# Designing a minibinder for YceD

The target is the large ribosomal RNA subunit accumulation protein YceD from Sterolibacterium.

Target sequence: MMQLSDVFIDSLEFARGGREMSGSVPLASLERLADMLADRNGELAWSVRGGMVDAPTGGQQACLLIEVSGEIRLVCQRCLKALPFRLAIDNRLLLVPPGKPWPEEDLEGMAHDSLDPIEALAEQPLLDLVEDEVLLALPIAPRHASCEVPAHDDGRAAASPFAKLAQLKR

Starting binder: QRIDLPKAAAGFAAAIEEEGPFRELQEEGHEFIMELRAEGYSDRELLDFVRDARSRLSGEDAREAEFLERRVRQTLRELAQ

Computed backbone of the complex, before any changes:
């Protein structure tokens, strides 16, 4: 049985060929989600389908349609208890060939299902595509609609690698 | 109060190269971008900034910057309602 972590595609060829793949992935395989999950039991159903769409500038652009579904249990960032969360992801990604300009996006269009551009890769790990869509579907700081606020916290944070950028604001 | 955006993008890329937990990197990077927005930089300037930083990276670091750009875009779309 081939595991998702062992699957690579040439994303442009996959899209232009209209190829499809689907399967399931254990939550335990999604290492970047680990800190967000109350437990790692269970699995998610996924599918990736290649396709071509009309470009505003004429011609055709390669895209991937990614679907991920299932249920997970997040850690609420307010009360730290389990937060059930249902995934129903259906996103299209625009593949940008290396060296080609990124598309101009109409941010005023407010398209929630618009094509996010990603770089096309000749050896695209399929696990990365699925994991990224799952991560993007999660709020940055998941919280119950209402829950008890913990007592005050006065923890000391380690120096951020981004902190030195504040010097450039002058 | 306007910063030198290309120089800041180089620093931002260097911060991504400094290894740390993925979630913390994404949260702190996103927060920096939202601070720039609060200082009056336009949505296009913010996306161009992250994209510039991404262009200075390769491999996994570039993937992390690409993900951050998508997260920033998501937030900007939500704020535009």

All structures and binding effects described here come from computation, not experiment.

## 1. F12Q, F32R, R73A

Binder F12 and F32 rest against target L165, F12 also meets target F162, and R73 forms a salt bridge with target E105. How do these substitutions affect binding?

Result: Predicted binding is far weaker, with no reliable placement of the binder. Losing both hydrophobic rings and a charge pair probably undermines separate patches at once.

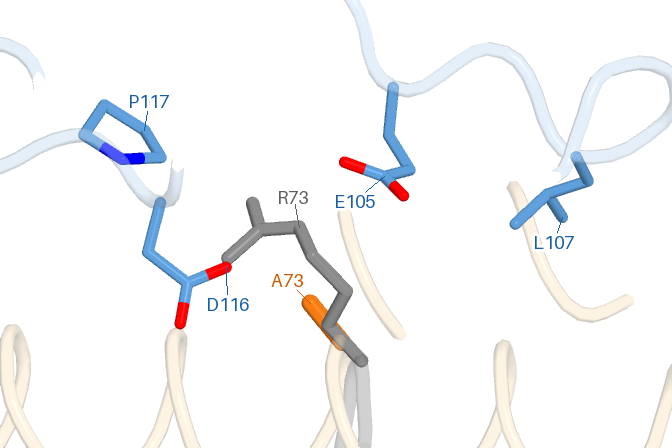
R73A near target E105, D116 and P117, with the old side chain gray, the new one orange and target residues blue. In every panel, a dashed line is a polar contact in that particular model; the text counts only contacts that most of the models share.

## 2. I3F, R51Y, R70Q

Binder I3 touches target K169, R51 lies on target W102, and R70 pairs with target D116 and E133. What does replacing them do?

Result: The variant is predicted to be severely damaging, and its binding position is uncertain. Neutral glutamine cannot keep R70's salt bridges, which may be part of the cause.

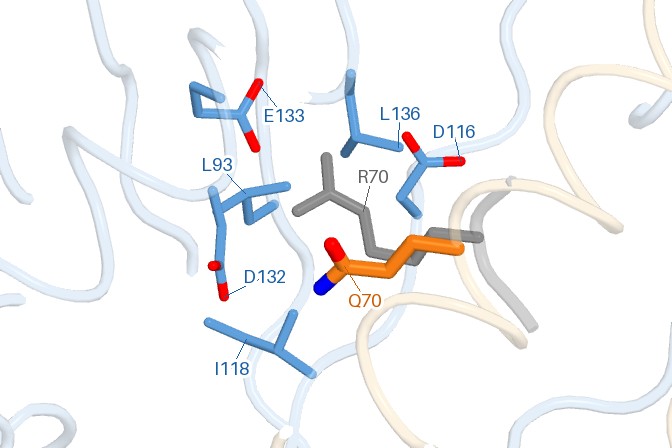
R70Q near target D116, E133 and L136.

## 3. H30D, E66F

Binder H30 has no consistent partner, while E66 touches target I118 and hydrogen-bonds to the target E119 backbone. Does this pair help?

Result: It is predicted to diminish binding. F66 meets target W102 and I118, and D30 stays unengaged. The added packing may not repay the lost hydrogen bond.

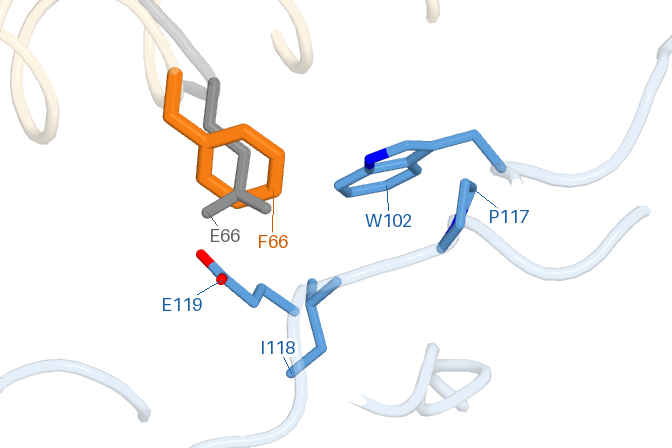
E66F near target W102, I118 and E119.

## 4. A8S, R73K

Binder A8 grazes target L165, and R73 lies against target E105 and P117, pairing with the glutamate. Can serine and lysine stand in?

Result: Predicted binding is weaker. K73 pairs with target E105 and D116 but loses the packing, S8 makes no lasting contact, and the binder shifts. Charge alone may not replace arginine's broad, flat end.

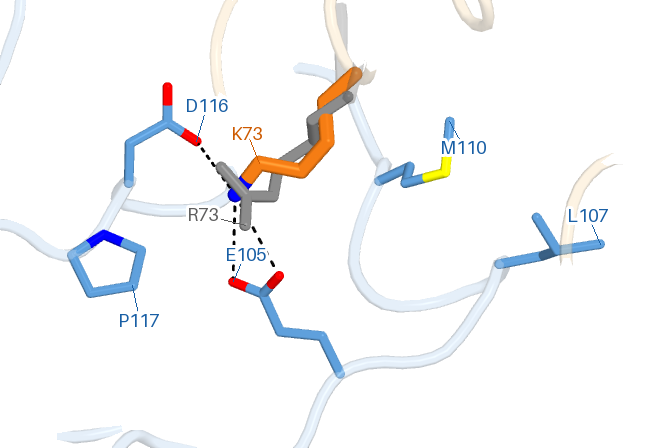
R73K near target E105, D116 and P117.

## 5. F12W, E28M

Binder F12 sits against target F162 and L165, while E28 touches target F162 and hydrogen-bonds to target S160. What do tryptophan and methionine change?

Result: The pair is predicted to be tolerated, with essentially no change, and is not kept. W12 retains the same partners, and M28 lies along target S160, P161 and F162. This patch seems to have room for a larger ring.

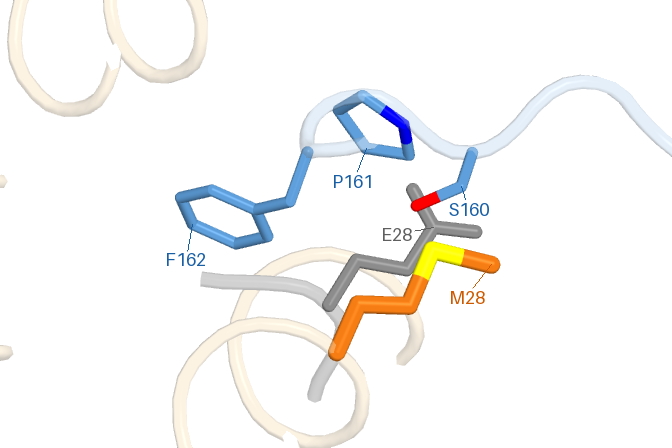
E28M near target S160, P161 and F162.

## 6. R63V, R71L, R73P

In binder helix 4, R63 pairs with target D128, E131 and D132, R71 hydrogen-bonds to the target L135 backbone, and R73 pairs with target E105. How do nonpolar replacements fare?

Result: The variant is far inferior by the score and yields no trustworthy complex. None of the replacements can make those polar interactions, and proline may distort the helix.

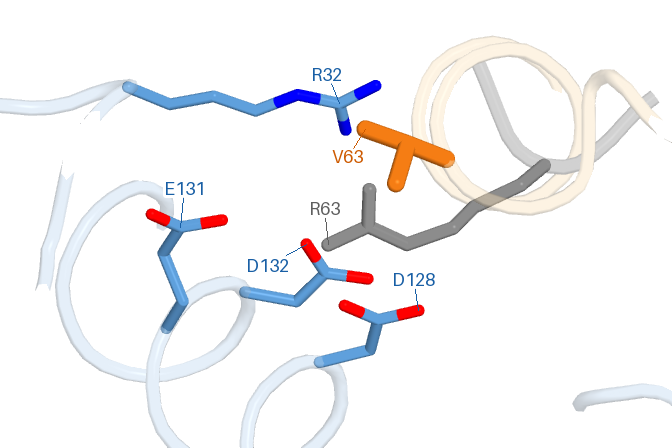
R63V, with the variant overlaid on the earlier pose, near target R32, D128, E131 and D132.

## 7. E27Q, E28D

In binder helix 2, E27 brushes target I140, and E28 contacts target S160 and F162. What follows from neutralizing one and shortening the other?

Result: Predicted binding is stronger, and this variant becomes the current lead. Q27 rests on target I140 and hydrogen-bonds to its backbone, while D28 has no stable partner. An amide can donate a hydrogen bond where a carboxylate cannot, a plausible but unisolated source of the gain.

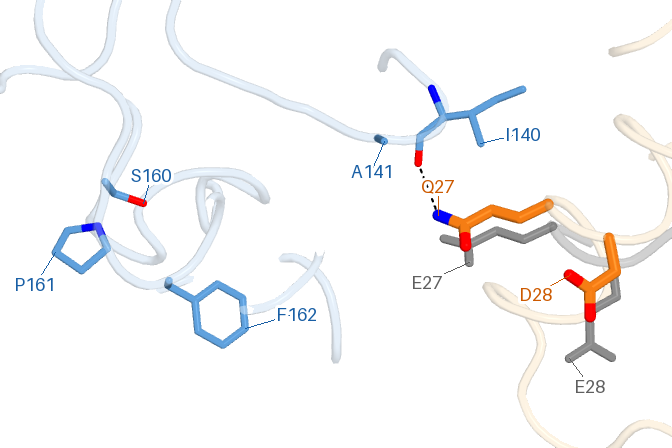
E27Q and E28D near target I140, S160 and F162.

## 8. I3V, D43P

In the current lead, neither binder I3, in the opening loop, nor D43, in helix 3, holds a lasting target contact. Does changing them matter?

Result: The substitutions are predicted to be damaging. V3 reaches target L168 and P43 meets target L107, so the contacts do not explain the decline.

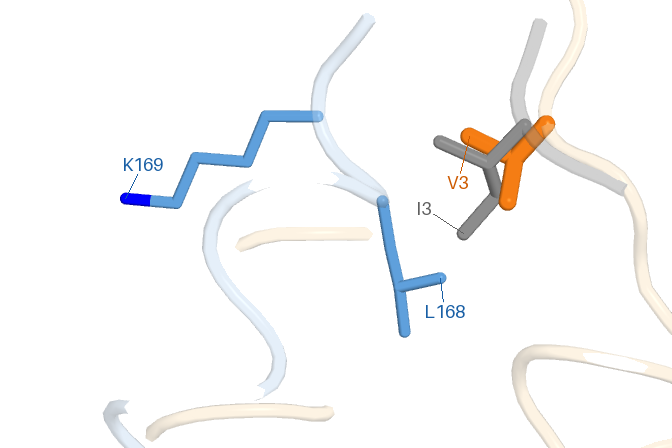
I3V, with the old binder overlaid on the new pose, near target L168 and K169.

## 9. F22S, R70D

Binder F22 leans on target R32 and L135, and R70 pairs with target D116 and E133. What do serine and aspartate do here?

Result: They are predicted to diminish binding sharply, leaving no dependable docking arrangement. Aspartate would likely repel the target's acids, and serine offers little hydrophobic surface.

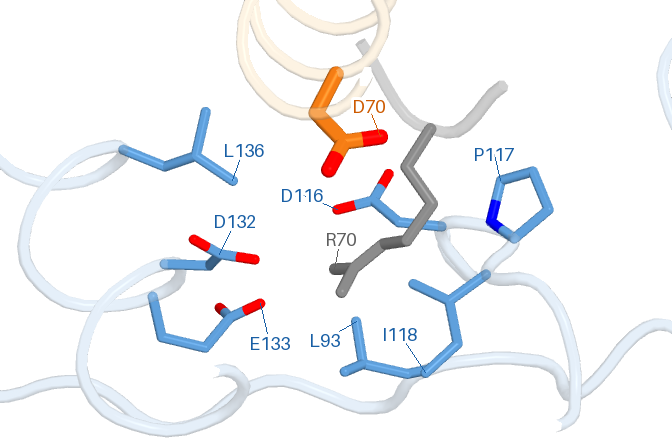
R70D near target D116, D132 and E133.

## 10. F22M, R51V, R63K

Binder F22 contacts target R32 and L135, R51 contacts target W102, and R63 pairs with target D128, E131 and D132. Are these substitutes adequate?

Result: Predicted binding is much weaker. V51 still touches target W102, but M22 and K63 disengage, and the binder's salt bridges to target R32 vanish. Similar hydrophobicity or charge apparently does not ensure a similar fit.

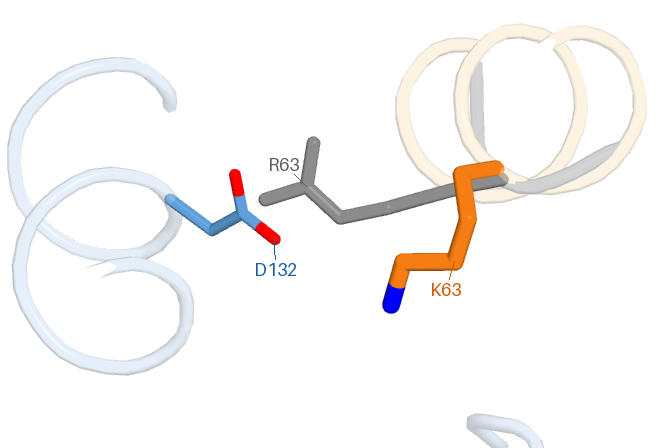
R63K, with the old binder overlaid on the new pose, near target D132.

## 11. R44E, R70E, Q74N

Binder R44 pairs with target E108, R70 pairs with target D116 and E133, and Q74 hydrogen-bonds to the target L136 backbone. What do charge reversals and a shorter amide bring?

Result: The variant is far inferior by the score, and its placement is unresolved. Both glutamates would face acidic surface, so repulsion is a likely cause.

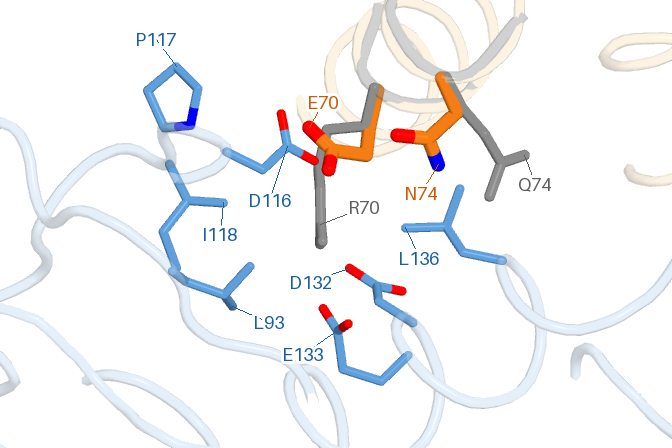
R70E and Q74N, with the variant overlaid on the earlier pose, near target D116, E133 and L136.

## 12. D43P, R44Q, E64N

Binder D43 is unengaged, R44 touches target E104 and pairs with target E108, and E64 pairs with target R32. What happens when all become neutral?

Result: The combination is predicted to be advantageous and becomes the current lead. P43 meets target L107, Q44 hydrogen-bonds to the target E105 backbone, and N64 hydrogen-bonds to target R32. Binder L47 also settles against target E105, suggesting that helix 3 fits this loop more closely. D43P was also in the weaker variant 8, so proline alone cannot be credited.

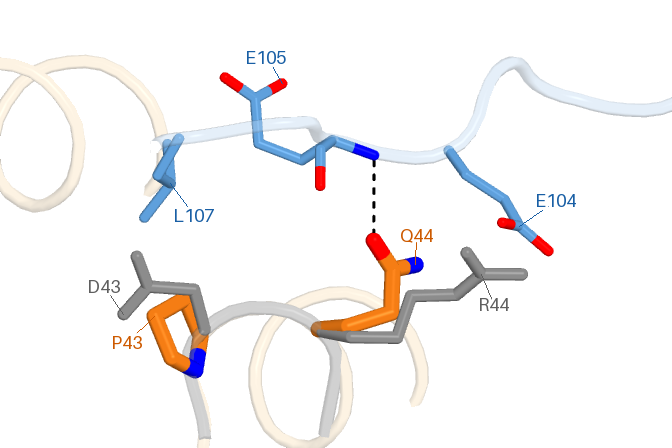
D43P and R44Q, with the old binder overlaid on the new pose, near target E104, E105 and L107.

## 13. I16A, R51Y

Binder I16, in helix 1, presses against target F162, and R51 lies on target W102. How do a smaller residue and an aromatic one perform?

Result: Predicted binding is far weaker. Y51 keeps target W102, but A16 hardly reaches target F162, and binder F32 loses that ring too. Looser packing may be responsible, though R51Y could contribute.

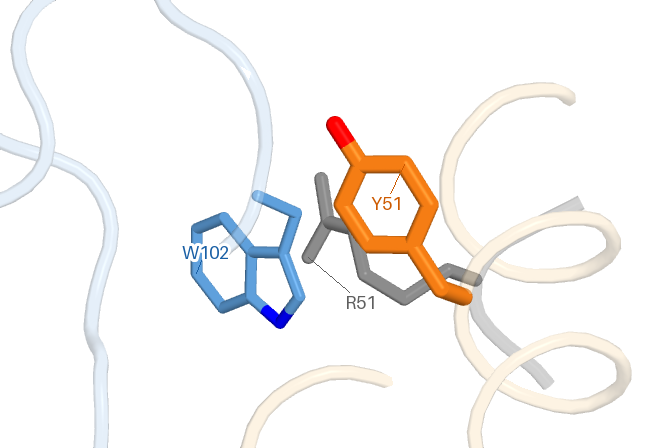
R51Y near target W102.

## 14. I16V, F22E

Binder I16 contacts target F162, and F22 rests on target R32 and L135. What comes of trimming one and making the other acidic?

Result: The pair is predicted to be highly damaging. V16 keeps its contact, while E22 pairs with target R32 but leaves target L135, and binder N64 loses its hydrogen bond. A salt bridge seems a poor exchange for the ring.

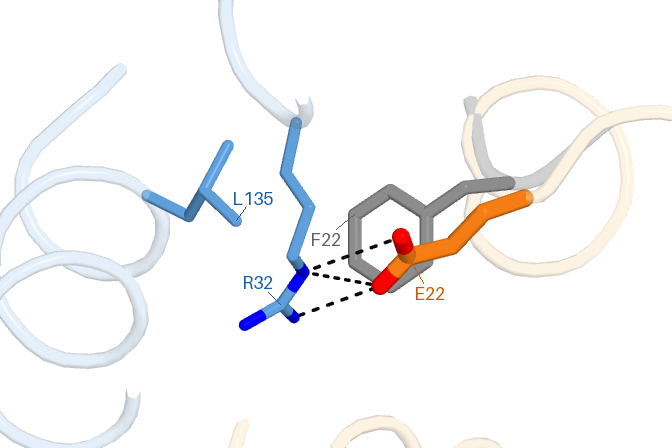
F22E near target R32 and L135.

## 15. G11S, R23K, L25Y

Binder G11 skims target L165, R23 touches target M36 and hydrogen-bonds to target Q77, and L25 meets target F162. Do these substitutions improve the fit?

Result: Predicted binding is weaker. K23 keeps the hydrogen bond but loses target M36, Y25 only brushes target F162, and S11 adds little. Reduced packing is a plausible reason.

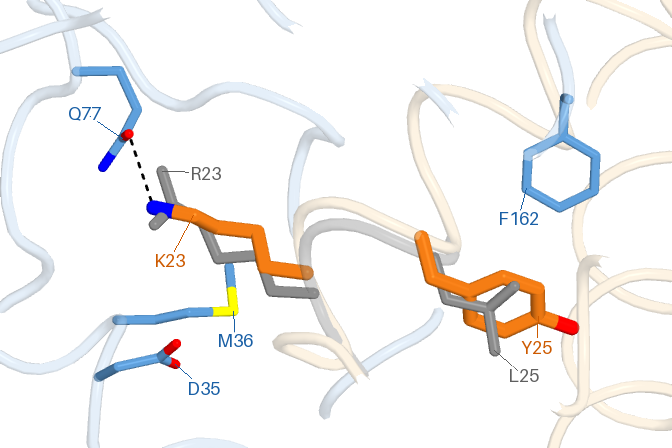
R23K and L25Y near target M36, Q77 and F162.

## 16. A15H, L25W, A80I

Binder A15 sits against target P161 and F162, L25 against target F162, and A80 against target L107. What does extra bulk do?

Result: It is predicted to diminish binding. H15 adds a hydrogen bond to the target P161 backbone, and I80 switches to target M110. However, W25 scarcely meets target F162 and binder I16 loses it, which suggests crowding.

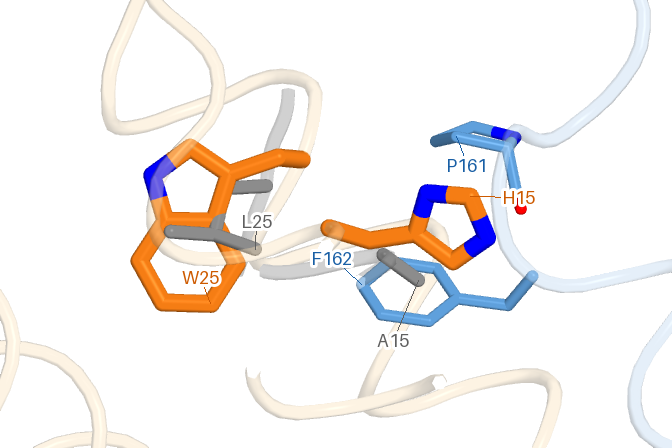
A15H and L25W near target P161 and F162.

## 17. F12Y, Q27M, R54Y

Binder F12 contacts target F162 and L165, Q27 hydrogen-bonds to the target I140 backbone, and R54 pairs with target E119. How does this combination compare?

Result: It is inferior by the score. Y12 keeps its partners, M27 touches target I140 without the hydrogen bond, and Y54 replaces the salt bridge with a hydrogen bond. Those polar losses may explain the drop.

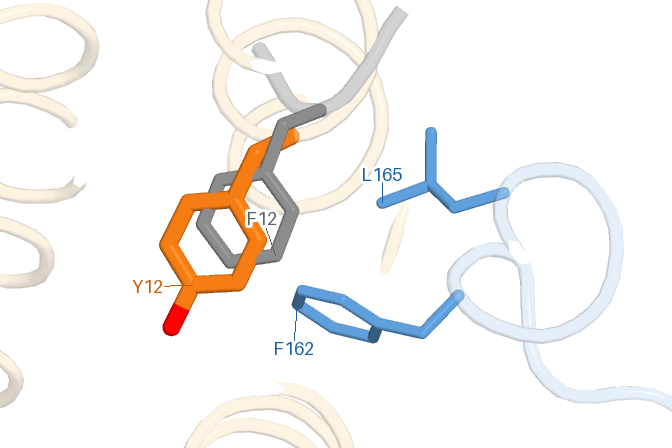
F12Y near target F162 and L165.

## The best design and what the target favors

Variant 12 is the best overall, carrying E27Q, E28D, D43P, R44Q and E64N. Its interface is modelled with confidence, and its predicted binding is far stronger than the starting binder's.

Final sequence: QRIDLPKAAAGFAAAIEEEGPFRELQQDGHEFIMELRAEGYSPQELLDFVRDARSRLSGEDARNAEFLERRVRQTLRELAQ

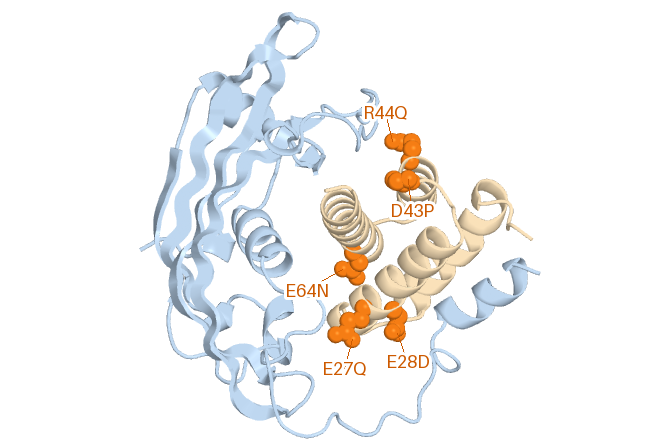
The final complex, with the target pale blue, the binder pale orange and side chains that differ from the start as orange spheres.

Because substitutions came in groups, preferences at single positions are inferences. The predictions favor close hydrophobic packing by binder F12, A15, I16, L25 and F32 around target P161, F162 and L165. They also favor binder F22 and F67 against target L135.

The target's acidic surface appears to suit arginine at binder positions 54, 63, 70, 73 and 77, with binder R51 on target W102 and R71 bonding to the backbone near target L136. Neutral amides at binder 27 and 44 reach exposed target backbone, and another at 64 meets target R32, while binder P43 rests on target L107.

The predictions argue against acids at binder 70, giving up the ring at 22, shrinking 16, putting large aromatics at 25, or assuming that lysine can replace an interface arginine.